Q: The target is a bacterial HepT-like domain-containing protein: MKPEPSQIAALSAMITRDLEAIHRLDAELTPLGMALNGVPAPGFRDVAAAGYVLHNIYTALENIFEQVSRTFENHVTDPVQWHRELLTKMFLEIPKIRPAVLPAELRGFLNDLRGFRHVFRHAYEFELDVEKLILLIHNWNKTRASLISALTRFRDNLLEQI

The starting binder is: GKPKKMSPKQEKFIKQMISYLKENGDEEGQELADELEKLVDEFDEKINDPDFREKFDEIFMEVAKAIVKLVQ

Computed backbone of the complex, before any changes:
Amino acid sequence: MKPEPSQIAALSAMITRDLEAIHRLDAELTPLGMALNGVPAPGFRDVAAAGYVLHNIYTALENIFEQVSRTFENHVTDPVQWHRELLTKMFLEIPKIRPAVLPAELRGFLNDLRGFRHVFRHAYEFELDVEKLILLIHNWNKTRASLISALTRFRDNLLEQI
Amino acid sequence: GKPKKMSPKQEKFIKQMISYLKENGDEEGQELADELEKLVDEFDEKINDPDFREKFDEIFMEVAKAIVKLVQ
Repeated sequence: MKPEPSQIAALSAMITRDLEAIHRLDAELTPLGMALNGVPAPGFRDVAAAGYVLHNIYTALENIFEQVSRTFENHVTDPVQWHRELLTKMFLEIPKIRPAVLPAELRGFLNDLRGFRHVFRHAYEFELDVEKLILLIHNWNKTRASLISALTRFRDNLLEQI
Repeated sequence: GKPKKMSPKQEKFIKQMISYLKENGDEEGQELADELEKLVDEFDEKINDPDFREKFDEIFMEVAKAIVKLVQ
């Protein structure tokens, strides 16, 4: 029913690796956010660079979510019942299998970040909204500690169980 | 459905990225800029081809990555 201790150890290592990547991306984003803040017509290269970095932050988060999903959902009784959108599953407990990964308070921001990643990657199809980008960076700065803490607590709780 | 055209604002943004890498990038960055420029030139003709869209996305992201290196 539950994942093997070696699978939990592997998942924990992957979460650690991706959190380290997120810390590096956050450090890259900080000066770009400062360069964009309070500027009436921000230059295209800061916009492009910030968009790329935000895209990669969500990609790193999504890698974590995929590894969590893969580790625990191979152990559910009815996998079709748990066939849901990946981010949504992180807010849900799987009874007797794993707790919720993320607190509900993070849902709004993470939906916004996921949506931005889609828009940025398809910039030829959608106009990039610079005001929305700047707001998203602000909200990242407000939210990142809570997000990182939630993922760290999830990882640490798993390691205590093995 | 019907072919999409890149809006003038989107085209300007992508062309600014291309020009920046041509002027400031190393050899790899200039090659990426040339490649993206070719894809922009082919855009109206090929955008409905899924393989073209995937290649465009890939090269756009590599160009954005190269710009991050230059801004840093």

A: All structures and outcomes here are computed, and none is measured in an assay.

Q: Does the mutant with G29A and V71L bind more tightly than the starting binder?

A: Yes, it is predicted to, and it becomes the parent sequence. In the binder's third helix, Leu71 rests against target Arg45 as valine did, perhaps reaching it more easily. Position 29 makes no lasting target contact, though alanine generally steadies a helix better than glycine. Either replacement could be responsible.

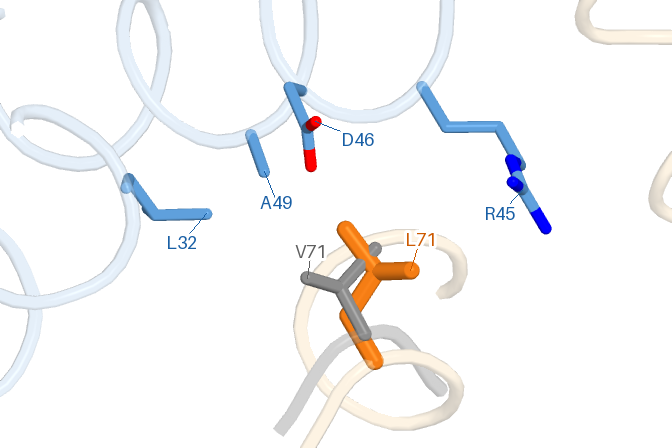
V71L beside target Arg45 and Ala49, with the old side chain gray, the new one orange and target residues blue. Only one of the repeated predictions is pictured each time, with dashes for its possible hydrogen bonds; the description keeps to bonds found in a majority of the models.

Q: Are F13I and R53N likely to hurt the interaction?

A: Yes, the predicted loss is large. Phe13, in the binder's first helix, nestles among target Phe44, Val47, Ala48 and Leu128, whereas isoleucine reaches only Leu128. Binder Asn53 still touches target Tyr124, as arginine did. Poorer filling of the hydrophobic patch is a plausible cause, though the two replacements are not separated.

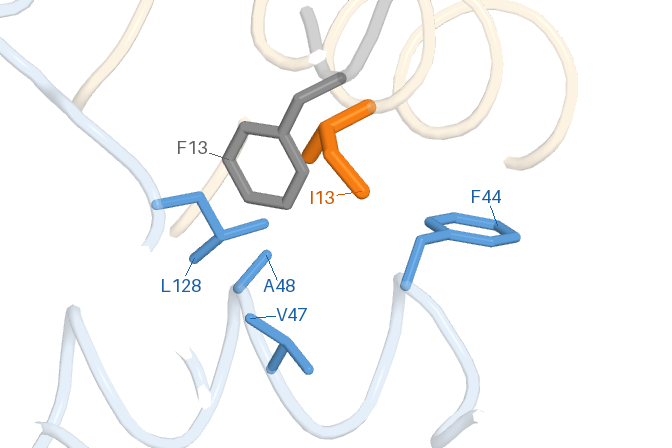
F13I with target Phe44, Val47, Ala48 and Leu128.

Q: How would you rate F60M?

A: Very harmful, most likely. Phe60, in the binder's third helix, lies against target Phe120 and Ala123. Methionine keeps only Phe120, and binder Ser7 loses its hydrogen bond to target Glu127. A flexible chain seems a poor substitute for the broad, rigid ring.

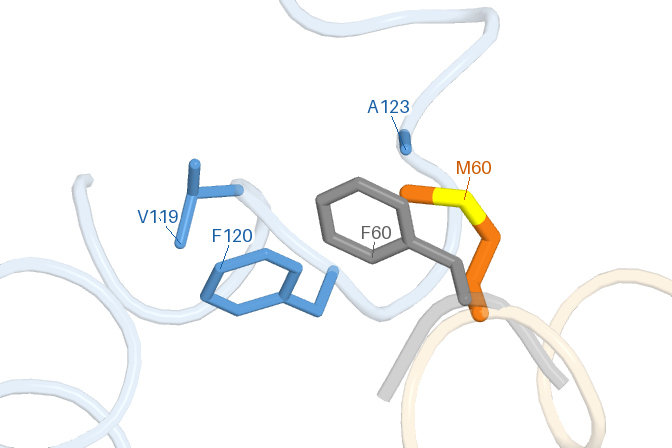
F60M with target Phe120 and Ala123.

Q: With Q16E and R53K, does the mutant bind less or more avidly than the parent sequence?

A: Less avidly, by prediction. Binder Glu16 keeps glutamine's contact with target Phe44, but puts a charge beside that nonpolar ring. Binder Lys53 gives up arginine's contact with target Tyr124 for a salt bridge to Glu125. Exposed salt bridges often add little, and this one does not rescue the pair.

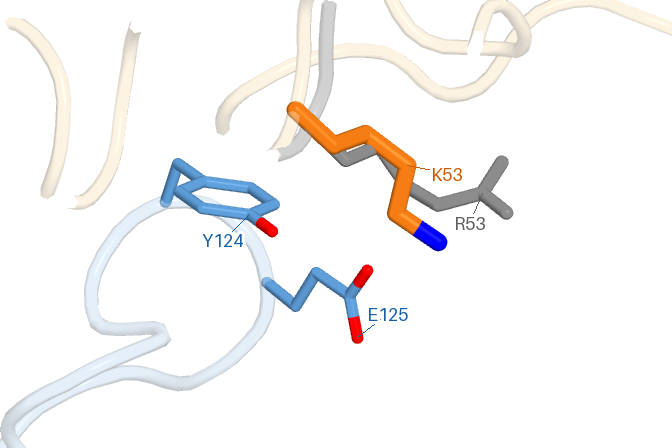
R53K with target Tyr124 and Glu125.

Q: Where does F43L belong: stronger binder, weaker binder or no change?

A: Stronger binder, as modelled, so it joins the parent sequence. Phe43, in the binder's second helix, presses on target Tyr124, while leucine only grazes it. The contacts do not explain the gain, though a smaller side chain may let its neighbours settle better.

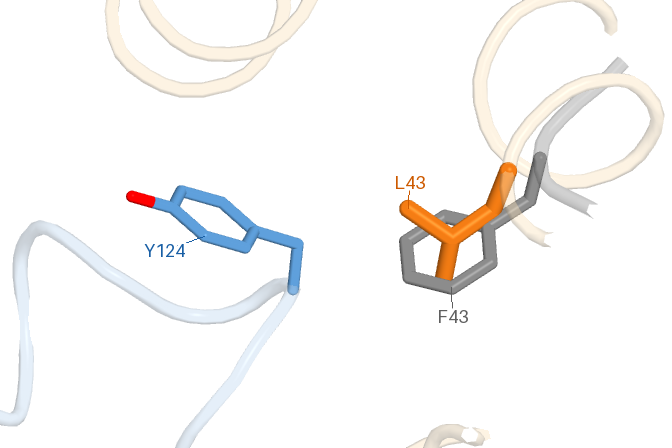
F43L with target Tyr124.

Q: Does the Q16V mutant bind more tightly than the parent sequence?

A: No, predicted binding is weaker. Binder Val16 still meets target Phe44, but binder Tyr20, a turn along the helix, no longer does. Valine is short, branched and less comfortable in helices, which may disturb this stretch.

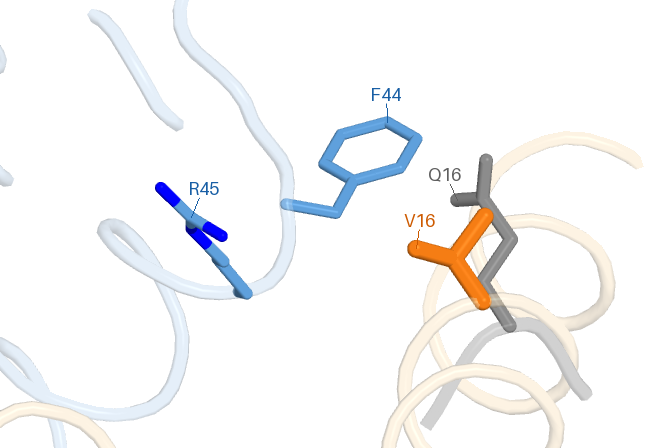
Q16V with target Phe44 and Arg45.

Q: Would L43F with R53Q hurt the interaction?

A: Yes, it likely would. The restored binder Phe43 leans on target Tyr124, and binder Gln53 keeps arginine's contact there. Binder Asp57 gains hydrogen bonds to this target loop's backbone, but binder Gln10 loses its contact with target Phe126 and its bond to the Leu128 backbone. The result fits the earlier preference for leucine, leaving the part played by R53Q unclear.

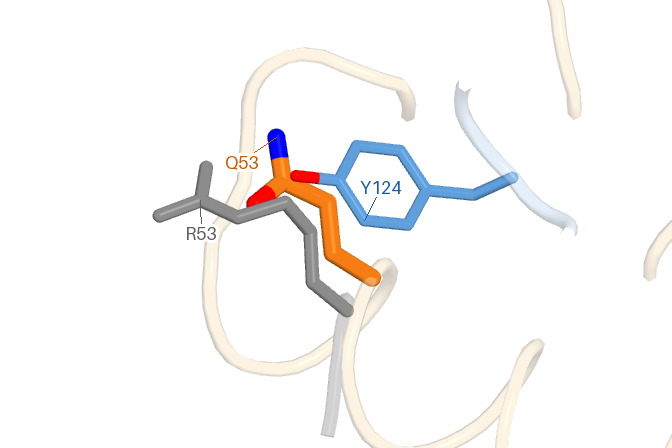
R53Q with target Tyr124.

Q: What is your rating of F13H with K65S?

A: Very harmful, in the predictions. Binder His13 keeps target Phe44 and Val47 and hydrogen-bonds to the Phe44 backbone, but loses Ala48 and Leu128. Binder Ser65 touches target Tyr52, as lysine did, and adds a hydrogen bond to it. A polar ring probably suits the hydrophobic patch poorly, although serine may share the blame.

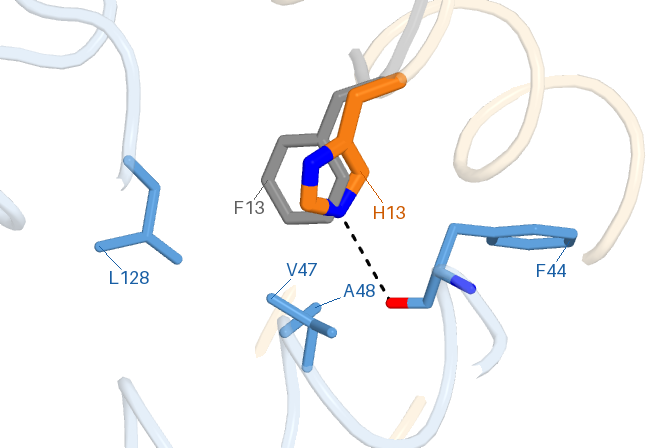
F13H with target Phe44, Val47, Ala48 and Leu128.

Q: Does F13K make binding less or more avid?

A: Far less avid, as computed. Binder Lys13 forms a salt bridge with target Glu127 and a hydrogen bond to the Leu128 backbone, but of phenylalanine's nonpolar contacts only Phe44 remains. This lone replacement suggests that polar bonds cannot make up for leaving the patch uncovered.

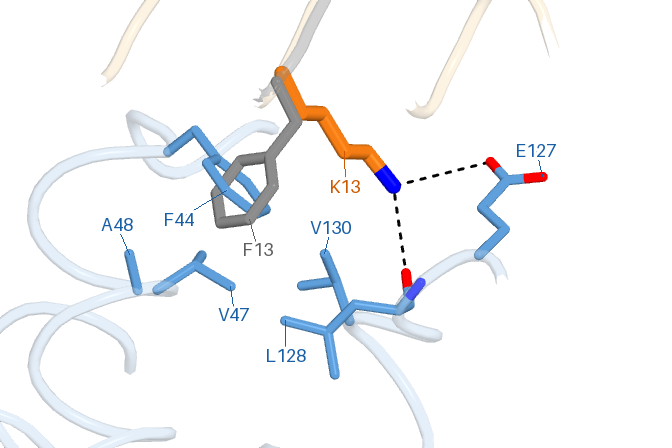
F13K with target Phe44, Glu127 and Leu128.

Q: Sort M6L with S7T: stronger, weaker or unchanged?

A: Weaker, by prediction. Both sit in the loop before the binder's first helix. Leu6 touches target Tyr124 as methionine did, but Thr7 loses serine's hydrogen bond to target Glu127. That may be the cost, since threonine's extra methyl can restrict where its hydroxyl points, but neither replacement appears alone.

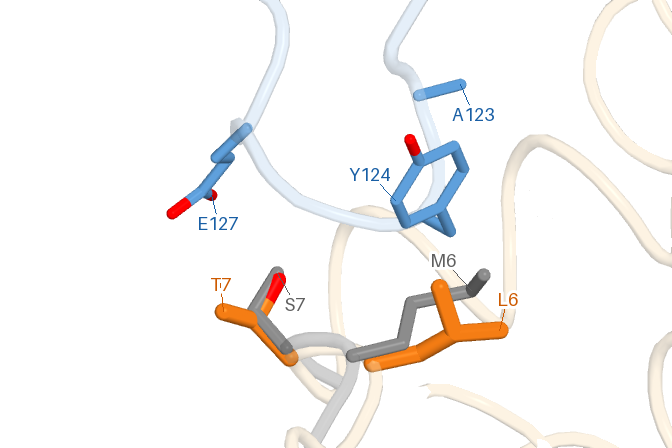
M6L and S7T with target Tyr124 and Glu127.

Q: Do K9P and L43F give tighter binding than the parent sequence?

A: No, it is expected to be weaker. Binder Lys9 lies along target Glu127, which proline scarcely reaches. Binder Phe43 again presses on target Tyr124, with the same gains at binder Asp57 and losses at Gln10 as before. That repetition points toward Phe43, so proline's own effect is uncertain.

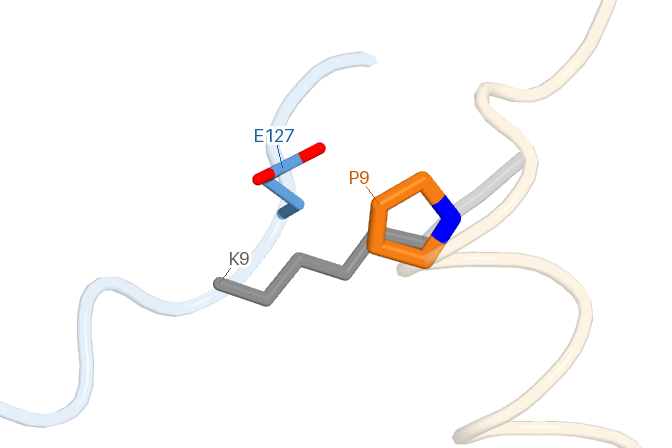
K9P with target Glu127.

Q: Are P3Y and V68L likely to hurt?

A: No, they should actually help, and both enter the parent sequence. Near the binder's N-terminus, Pro3 has no lasting target contact, whereas tyrosine lies against target Tyr124 and Glu125. In the third helix, Leu68 keeps valine's contacts with target Ala49 and Tyr52 and also reaches Val53. Both cover more surface, so either may contribute.

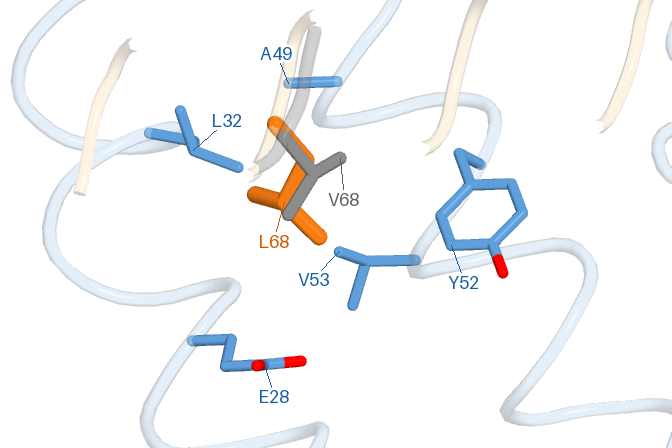
V68L with target Ala49, Tyr52 and Val53.

Q: How do Y20F and M61E rate?

A: Neutral, most likely, and neither is kept. Binder Phe20 stays against target Phe44 and Arg45 but lacks tyrosine's hydrogen bond to Arg45. Binder Met61 touches target Tyr52, His55, Phe120 and Arg121; glutamate keeps the first two and hydrogen-bonds to His55. Binder Asp57 also gains a salt bridge to target Arg121, so gains and losses may cancel.

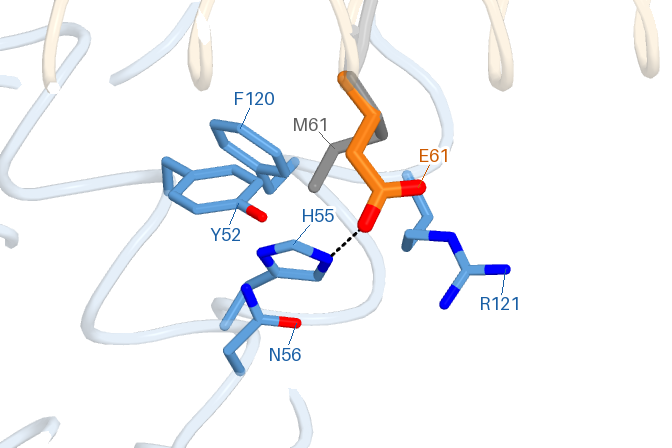
M61E with target Tyr52, His55, Phe120 and Arg121.

Q: Is the F60V mutant less or more avid than the parent sequence?

A: Much less avid, as modelled. Binder Val60 still touches target Phe120 and Ala123, though binder Met61 loses target Arg121 and binder Tyr3 loses target Glu125. Touching the same residues is apparently not enough, perhaps because valine fills far less space than the ring.

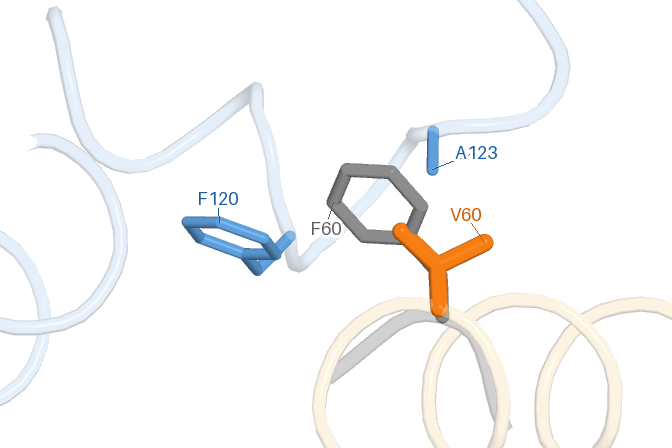
F60V with target Phe120 and Ala123.

Q: Which bin takes Y20H with F60L: stronger, weaker or unchanged?

A: The predicted bin is weaker. Binder His20 stays against target Phe44 and Arg45 without tyrosine's hydrogen bond, and binder Leu60 keeps target Phe120 but loses Ala123. The drop is milder than with methionine or valine at 60, so leucine may be a closer stand-in, though Y20H clouds the comparison.

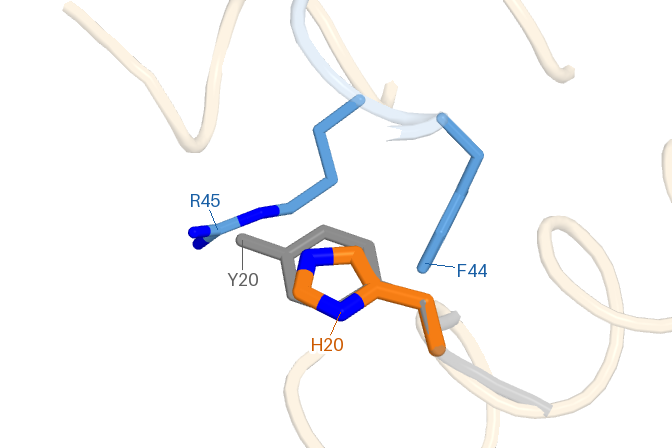
Y20H with target Phe44 and Arg45.

Q: Does the mutant with Q10G and K65V bind more tightly?

A: No, predicted binding is far weaker. Binder Gln10 hydrogen-bonds to the backbone of target Ala123, Phe126 and Leu128, and glycine, with no side chain, loses all these bonds. Binder Val65 keeps lysine's contact with target Tyr52. The missing glutamine is the likelier cause, although both new residues can also weaken helices.

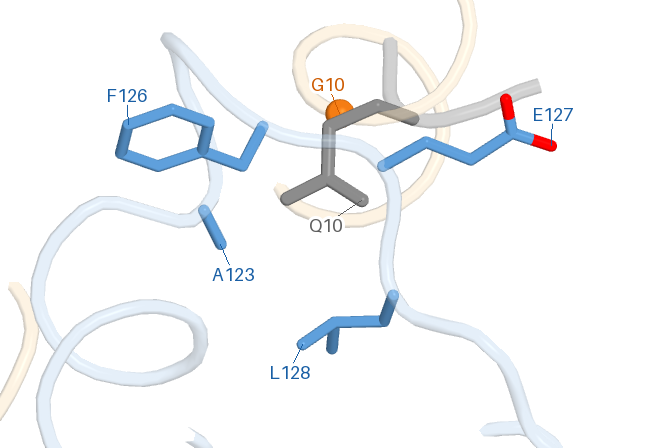
Q10G with target Ala123, Phe126, Glu127 and Leu128.

Q: Would F13L with D57T hurt the interaction?

A: No, it probably stays about the same, and the parent sequence stands. Binder Leu13 keeps target Phe44 and Leu128 while losing Val47 and Ala48. Binder Thr57 loses aspartate's contact with target Tyr124 but stays against Arg121 and hydrogen-bonds to its backbone. Leucine may span the patch well enough, or threonine may offset a loss.

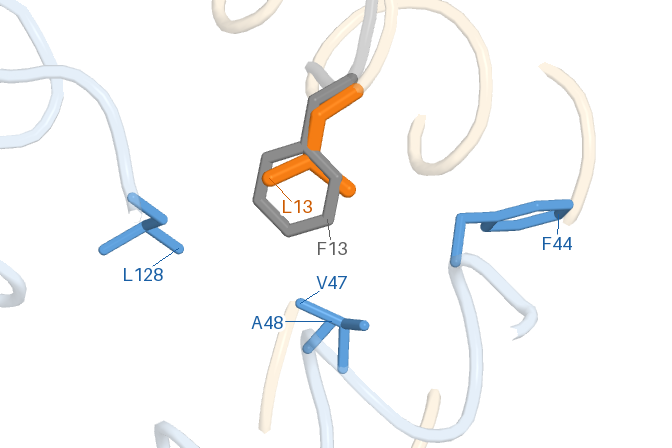
F13L with target Phe44, Val47, Ala48 and Leu128.

Q: Which design is best overall?

A: The one carrying P3Y, G29A, F43L, V68L and V71L, which is predicted to bind far better than the start, with a confidently modelled interface.

Its sequence is: GKYKKMSPKQEKFIKQMISYLKENGDEEAQELADELEKLVDELDEKINDPDFREKFDEIFMEVAKAILKLLQ

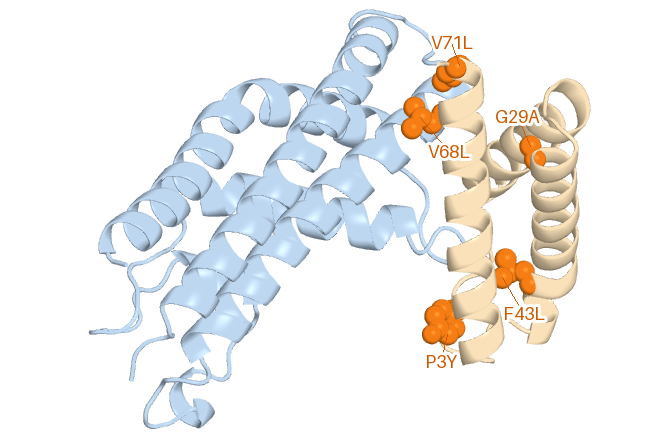
The final complex, with the target pale blue, the binder pale orange and side chains that differ from the start as orange spheres.

Q: What does this target want from a binder?

A: The predictions favor large hydrophobic side chains at two binder positions: phenylalanine at 60 against target Phe120 and Ala123, and phenylalanine, or possibly leucine, at 13 in the patch between target Phe44 and Leu128. They also favor binder Gln10 bonding to the target loop's backbone and Ser7 bonding to target Glu127, though that evidence comes from paired replacements.

Around these, the preferred binder has leucine rather than phenylalanine at 43, beside target Tyr124, and keeps Gln16 against target Phe44. Its Tyr3 on the target loop and its Leu68 and Leu71 along the target helix from Arg45 to Val53 all come from successful pairs, so their individual worth is unknown.

The predictions argue against polar side chains or isoleucine at binder position 13, smaller or more flexible ones at 60, valine at 16, and giving up hydrophobic coverage at 13 for a salt bridge or hydrogen bond.